Researcher: The target is a CATRA-associated small protein domain-containing protein from Pseudonocardiaceae, possibly just one domain of it, and the binder is a nanobody.

Target sequence: MLEREARNDALDVLDDLLGWELPSDRWPEVSARLTALAAAVRANDSAGVTAATVQLELISPLMGPGMGKEPTVPPTDAVREQQAEIVDSLRDKPDDDHPRTG

Starting nanobody: QVQLVESGGGLVQTGGSLRLSCAASGRTDSIKAMGWFRQAPGKEREFVSSILLPLDITFYANSVKGRFTISRDNAKNTVYLQMNSLKAEDTAVYYCAAGLRIRALARHPEFYDYWGQGTQVTVSS

Co-folded model of the target and the binder:
């Protein structure tokens, strides 16, 4: 069972990710981190979920200079599908305090 | 609600050291990040350093790397900024900030939810 804070932190970064714009060669790195997050969710590994959430935040556009020096693109279809699968997995898992609905 | 109180500022000569403290109180169990910003007269508030409380991952502005160290004392809900090799350009009011989401590590102050009142650091030659 995942801790509520780890689950909510992951859902927050996953929601933010849909609005990210990154250079096209950065999206494979995002995909790799999503794969690690998905594995931690399947294992009910709260520490792993938190670590993967942190790794996603570290590559977000909010952690860099934010200047538009290079062309950026939104998430690829593959990344969008990964994100949706993880969100669905997190919705199906009860937390410590309040089960989610919807 | 979170309250932040900075301390440890003062006057120091170039090359000297100071240690700033930021004590958090209130609902501190919800804090995901804490950071330090500074503002010199006539300038915008700029990022100095931050720490992710999950995993204790630290970040620094390029201007302070190698000279400043952020750390925390979990038992006291306190974050520290050790400032070594101080330069005149480090003169500023230093603010502690706390964020409730991991993304509050962004360099931009708008991603931090709570702020202290600031402590003056003055570096004289």
């Amino acid at each position: 069972m995942l801790e509520r804070e780890a689950r909510n932190d992951a859902l927050d970064v996953l929601d933010d990710l849909l609005g990210w714009e990154l250079p096209s060669d950065r999206w494979p790195e995002v995909s790799a981190r999503l794969t690690a997050l998905a594995a931690a969710v399947r294992a009910n590994d709260s520490a792993g979920v938190t670590a993967a959430t942190v790794q996603l935040e570290l590559i977000s556009p909010l952690m860099g200079p934010g200047m538009g020096k290079e062309p950026t693109v939104p998430p690829t279809d593959a990344v969008r599908e990964q994100q949706a699968e993880i969100v669905d997995s997190l919705r199906d898992k009860p937390d410590d305090d309040h089960p989610r609905t919807g | 609600q979170v309250q932040l109180v900075e301390s440890g500022g003062g006057l120091v000569q170039t090359g000297g050291s100071l240690r700033l403290s930021c004590a958090a109180s209130g609902r501190t169990d919800s804090i995901k990040a804490m950071g330090w910003f500074r503002q010199a007269p006539g300038k915008e508030r700029e990022f100095v350093s931050s720490i992710l409380l999950p995993l204790d991952i630290t970040f620094y502005a390029n201007s302070v790397k190698g000279r400043f160290t952020i750390s925390r004392d979990n038992a006291k809900n306190t974050v520290y900024l050790q400032m070594n090799s101080l330069k005149a350009e480090d003169t500023a009011v230093y603010y502690c900030a706390a964020g409730l989401r991991i993304r509050a590590l962004a360099r931009h102050p708008e991603f931090y939810d709570y702020w202290g009142q600031g402590t003056q650091v003055t570096v004289s030659s």

Numbering runs sequentially along each chain, with no antibody scheme. What is the site like?

Modeller: It is helical, with an acidic patch (Glu5, Asp9, Asp12, Asp16, Glu57) beside a largely nonpolar surface (Thr50, Val54, Leu58, Leu62, Met63). All structures and binding outcomes here are computed predictions, not measurements.

Researcher: Consider p.Ile57Tyr + p.Ala106Phe in the binder. Does it raise, lower or preserve predicted binding?

Modeller: It lowers it sharply, leaving no reliable pose. Ile57 in CDR2 grazes target Val54, and Ala106 in CDR3 rests on target Leu62. Either aromatic ring may be too bulky.

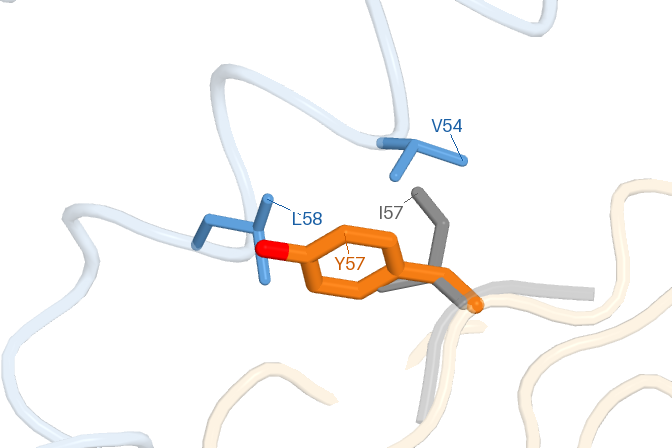
p.Ile57Tyr overlaid on the earlier pose near Val54 and Leu58, with the old side chain gray, the new orange and target residues blue. Dashes in these pictures mark polar contacts in a single prediction; the text follows the consensus of the predictions, so the two can differ.

Researcher: With p.Leu55Trp + p.Arg103Tyr, would binding get stronger?

Modeller: No, it is predicted to weaken greatly, with no dependable pose. Leu55 lies against target Ala51 and Val54, while Arg103 forms a salt bridge with target Asp16. Added bulk or lost charge could be responsible.

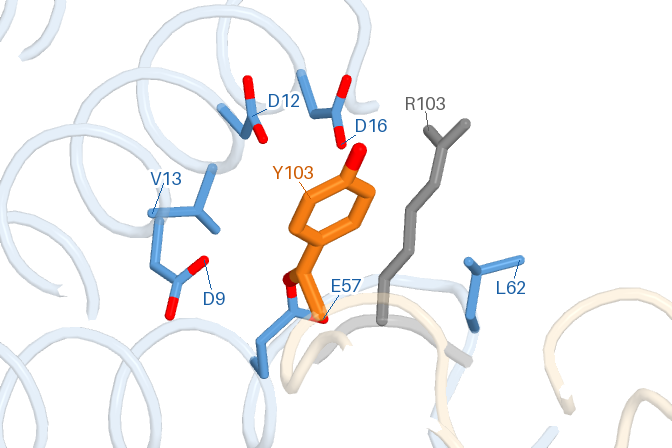
p.Arg103Tyr with target Asp12, Asp16, Glu57 and Leu62.

Researcher: Does p.Lys32Glu + p.Leu52Trp hurt binding?

Modeller: Yes, badly in the prediction, and the pose becomes uncertain. Lys32 in CDR1 pairs with target Glu5 and Asp9, which would probably repel glutamate. Tryptophan might also crowd target Val54, where Leu52 sits.

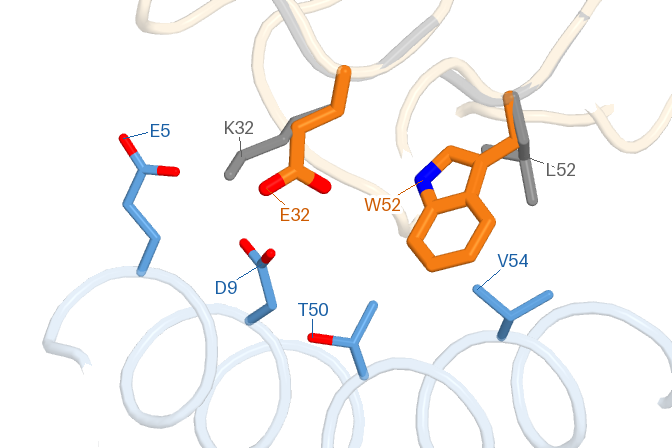
p.Lys32Glu + p.Leu52Trp overlaid on the earlier pose, with target Glu5, Asp9, Thr50 and Val54.

Researcher: Does p.Phe59Tyr + p.Arg107Pro leave binding intact?

Modeller: Yes, and predicted binding improves, making this the running best. Phe59 contacts target Leu58 and Met63; tyrosine keeps the Met63 contact and hydrogen-bonds to its backbone. Arg107 only brushes target Gly64 and Pro65, whereas proline nestles against Met63. Binder His108 also gains a hydrogen bond to the backbone of target Leu62. The credit cannot be divided between the replacements.

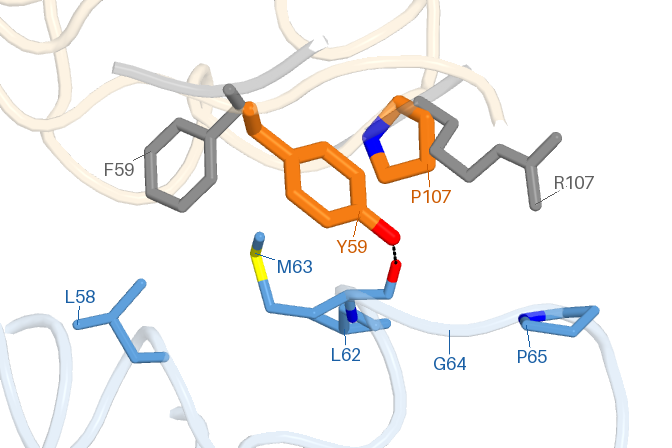
p.Phe59Tyr + p.Arg107Pro with target Leu58, Leu62, Met63, Gly64 and Pro65.

Researcher: Say whether p.Leu52Gly + p.Arg103Pro raises binding.

Modeller: It doesn't; predicted binding falls steeply, without a credible pose. Glycine removes the side chain meeting target Val54, and proline cannot pair with target Asp16 and may distort CDR3.

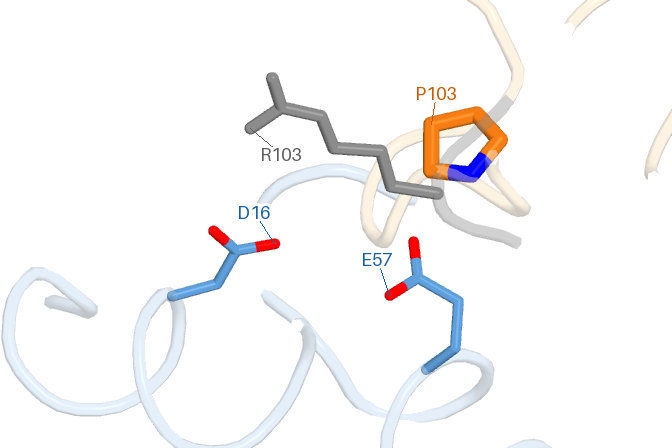
p.Arg103Pro overlaid on the earlier pose, with target Asp16 and Glu57.

Researcher: Consider p.Ala106Trp + p.Pro107Trp. Which way does binding go?

Modeller: Far down in the model, and no convincing pose remains. Ala106 fits against target Leu62 and Met63, and Pro107 against Met63. Adjacent tryptophans probably need too much room.

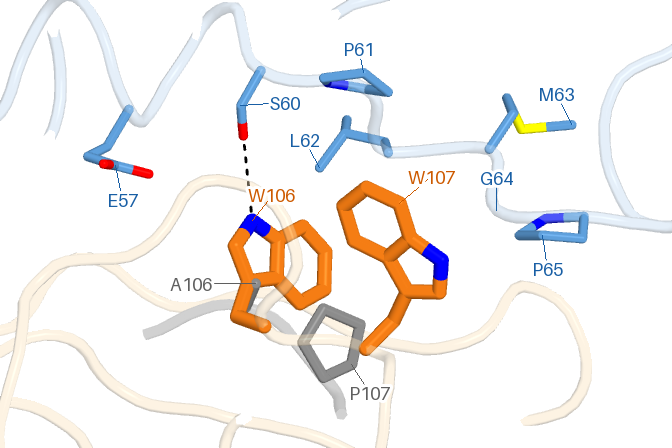
p.Ala106Trp + p.Pro107Trp with target Glu57 and Ser60 through Pro65.

Researcher: If the binder carried p.Leu105Gly, would it bind more strongly?

Modeller: No, it is expected to weaken instead. Leu105 leans on target Met63, which glycine hardly reaches. Binder Tyr59 loses its hydrogen bond and Leu52 its contact with target Val54, suggesting that Leu105 also steadies the surrounding interface.

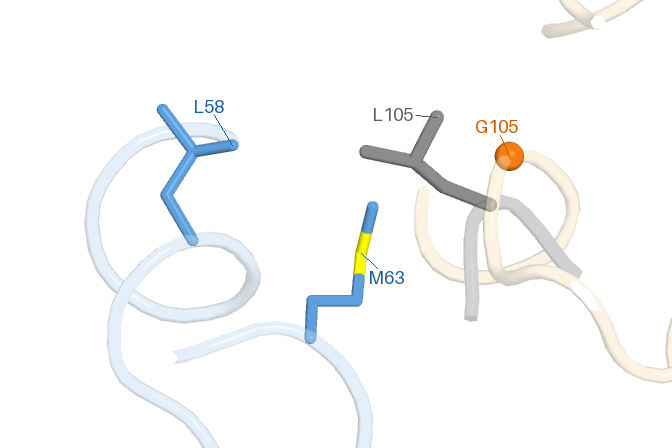
p.Leu105Gly with target Leu58 and Met63.

Researcher: Does p.Ile57Val + p.Pro107Val hurt binding?

Modeller: Yes, the predicted loss is large, and the pose is unresolved. In the running best, Ile57 meets target Leu58 and Pro107 meets Met63. Valine shortens the former and removes the latter's backbone constraint; either could matter.

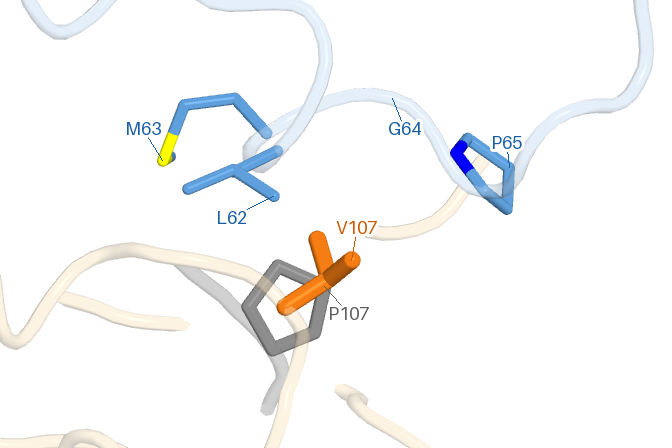
p.Pro107Val with target Leu62, Met63, Gly64 and Pro65.

Researcher: Does p.Arg101Lys + p.Arg103Asn leave binding intact?

Modeller: Yes, essentially untouched in the prediction, so the running best keeps its arginines. Their salt bridges to target Asp12 and Asp16 both go: Lys101 simply rests against Asp12, and Asn103 skims Asp16 and Glu57. Those bridges appear dispensable here, perhaps because lysine keeps a positive charge nearby.

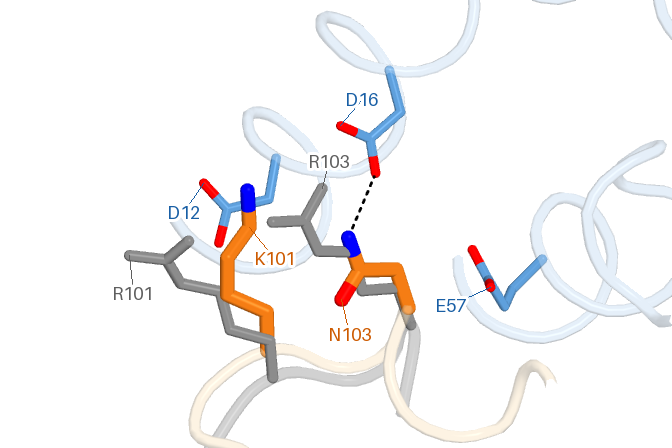
p.Arg101Lys + p.Arg103Asn with target Asp12, Asp16 and Glu57.

Researcher: Say whether p.Leu55Phe + p.Pro107Arg raises binding.

Modeller: It doesn't; modelled binding drops heavily, with no trustworthy pose. Phenylalanine may crowd target Ala51 and Val54, and arginine displaces the proline beside target Met63. The starting design holds a pose with Arg107, which casts some suspicion on Phe55.

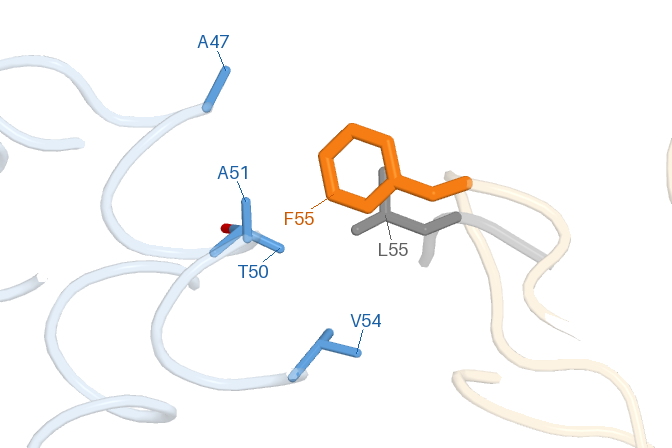
p.Leu55Phe with target Ala47, Thr50, Ala51 and Val54.

Researcher: Consider p.Pro109Glu + p.Phe111Leu. Is binding raised, lowered or preserved?

Modeller: Raised, by prediction, and this becomes the running best. Neither residue at CDR3 position 109 makes lasting target contact. Leu111 touches target Leu62 more lightly than phenylalanine does, while binder Arg103 newly settles against Leu62. The loop may be adjusting to the smaller side chain.

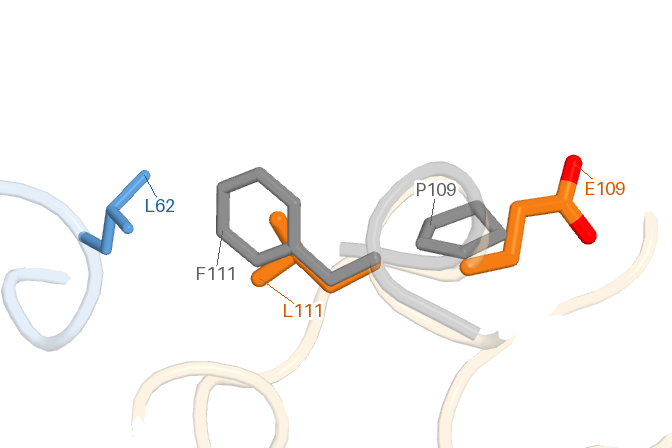
p.Pro109Glu + p.Phe111Leu with target Leu62.

Researcher: With p.Pro54Ile, would binding get stronger?

Modeller: Yes, it is predicted to strengthen, giving a new running best. Pro54 in CDR2 now scarcely reaches target Thr50, whereas isoleucine sits against it. The longer nonpolar side chain plausibly fills a gap.

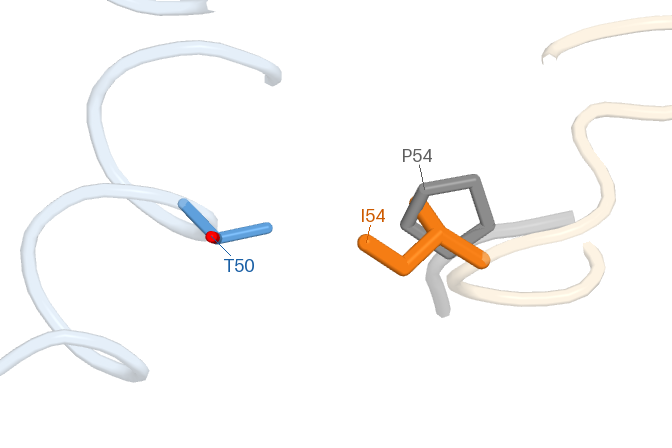
p.Pro54Ile with target Thr50.

Researcher: Does p.Arg101His hurt binding?

Modeller: Yes, severely in the model. Arg101 here forms salt bridges with target Asp12, Asp16 and Glu57, but histidine only grazes Asp12. Binder Arg103 picks up a bridge to Asp12 without making up the loss. Given the tolerated lysine variant, position 101 seems to need length and positive charge, and histidine is short and mostly neutral.

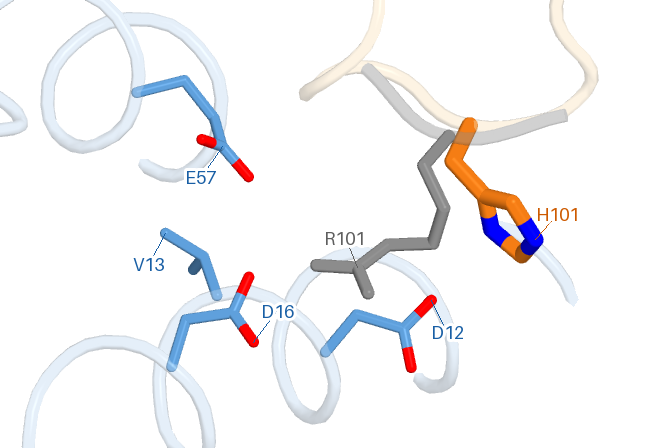
p.Arg101His with target Asp12, Val13, Asp16 and Glu57.

Researcher: Does p.Gly99Lys + p.Ala106Pro leave binding intact?

Modeller: No, predicted binding is greatly impaired, and no clear pose emerges. Gly99 has no persistent target contact, and Ala106 lies against target Leu62. Either replacement could disturb the shape of CDR3.

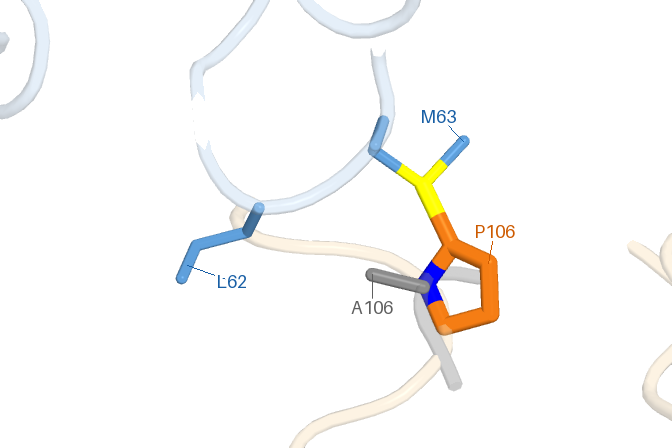
p.Ala106Pro with target Leu62 and Met63.

Researcher: Say whether p.Pro107Ile raises binding.

Modeller: It doesn't; it lowers predicted binding a great deal. Proline by now just brushes target Leu62, isoleucine brushes Leu62 and Met63, and binder Arg103 loses its Leu62 contact. Such small changes hardly explain the drop, so proline may matter chiefly for loop shape.

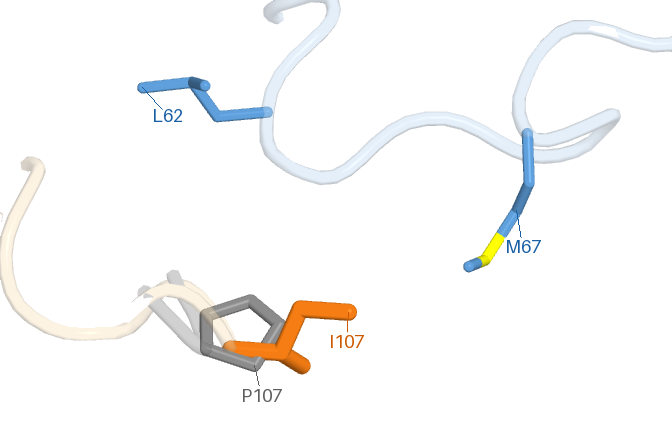
p.Pro107Ile with target Leu62 and Met67.

Researcher: Consider p.Tyr59Leu + p.Ala106Gln. What happens to binding?

Modeller: It is predicted to fall sharply. Leu59 loses tyrosine's hold on target Met63. Gln106 trades alanine's contact with target Leu62 for one with Leu58 and a hydrogen bond to the Glu57 backbone. Binder Leu55, Arg103 and Leu105 lose their contacts with Val54, Leu62 and Met63 respectively, apparently outweighing the new bond.

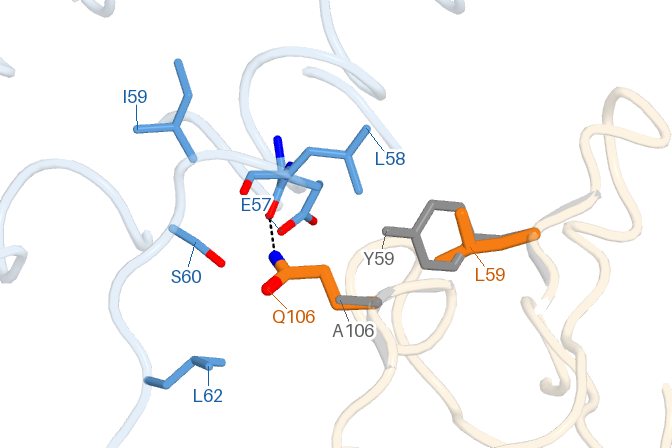
p.Tyr59Leu + p.Ala106Gln, with the old binder overlaid on the new pose, and target Glu57, Leu58 and Leu62.

Researcher: If the binder carried p.Arg103Asp, would it bind more strongly?

Modeller: No, it is expected to be far weaker, with no firm pose. Arg103 pairs with target Asp16 and lies along Leu62. Since the variant with neutral asparagine holds up, repulsion from the acidic patch is a likelier cause than the missing bridge.

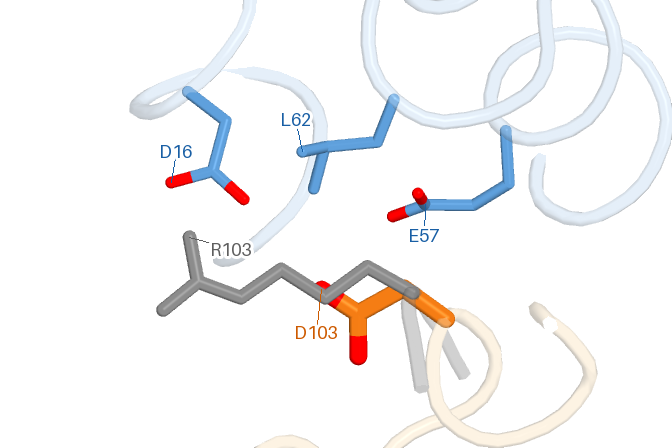
p.Arg103Asp with target Asp16, Glu57 and Leu62.

Researcher: Does p.Leu111Phe hurt binding?

Modeller: Yes, predicted binding weakens. Both side chains meet target Leu62, but with phenylalanine, binder Arg103 loses that contact, even as Ala106 and Pro107 gain contact with target Met63. Glu109 stays in place, so this reversal supports leucine's own contribution to the earlier gain.

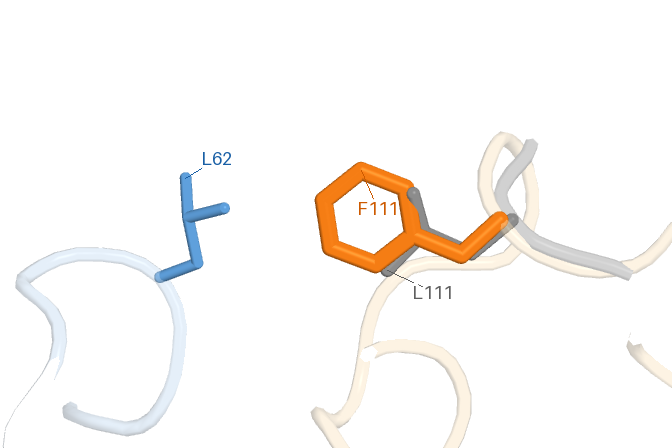
p.Leu111Phe with target Leu62.

Researcher: Which design is best overall?

Modeller: The one carrying p.Pro54Ile + p.Phe59Tyr + p.Arg107Pro + p.Pro109Glu + p.Phe111Leu. It is predicted to bind far better than the start, with a confidently modelled interface.

Final nanobody: QVQLVESGGGLVQTGGSLRLSCAASGRTDSIKAMGWFRQAPGKEREFVSSILLILDITYYANSVKGRFTISRDNAKNTVYLQMNSLKAEDTAVYYCAAGLRIRALAPHEELYDYWGQGTQVTVSS

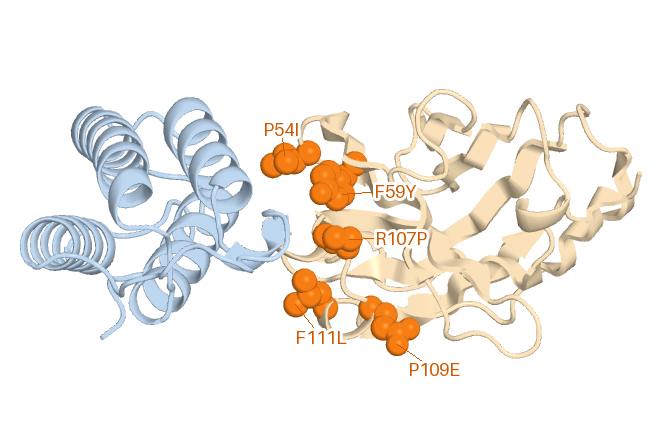
The final complex, with the target pale blue, the binder pale orange and side chains that differ from the start as orange spheres.

Researcher: What does this target want from a binder?

Modeller: At the acidic patch, the predictions favor positive charge: binder Lys32 facing target Glu5 and Asp9, a long basic residue at 101, and arginine at 103, though asparagine is tolerated there alongside Lys101. Binder Ile102 spans target Asp9, Val54 and Glu57.

On the nonpolar surface they favor aliphatic binder side chains: Ile54 on Thr50, Leu52 and Leu55 on Val54, Ile57 on Leu58, Leu105 on Met63, and Ala106 and Leu111 on Leu62. Tyr59 adds contact with Met63, His108 bonds to the Leu62 backbone, and Pro107 probably shapes the loop.

They disfavor aspartate at 103, histidine at 101, glycine at 105, phenylalanine at 111 and giving up Pro107. Glutamate at 32 and extra bulk at 52, 55, 57 or 106 also look risky, though that evidence comes only from paired replacements.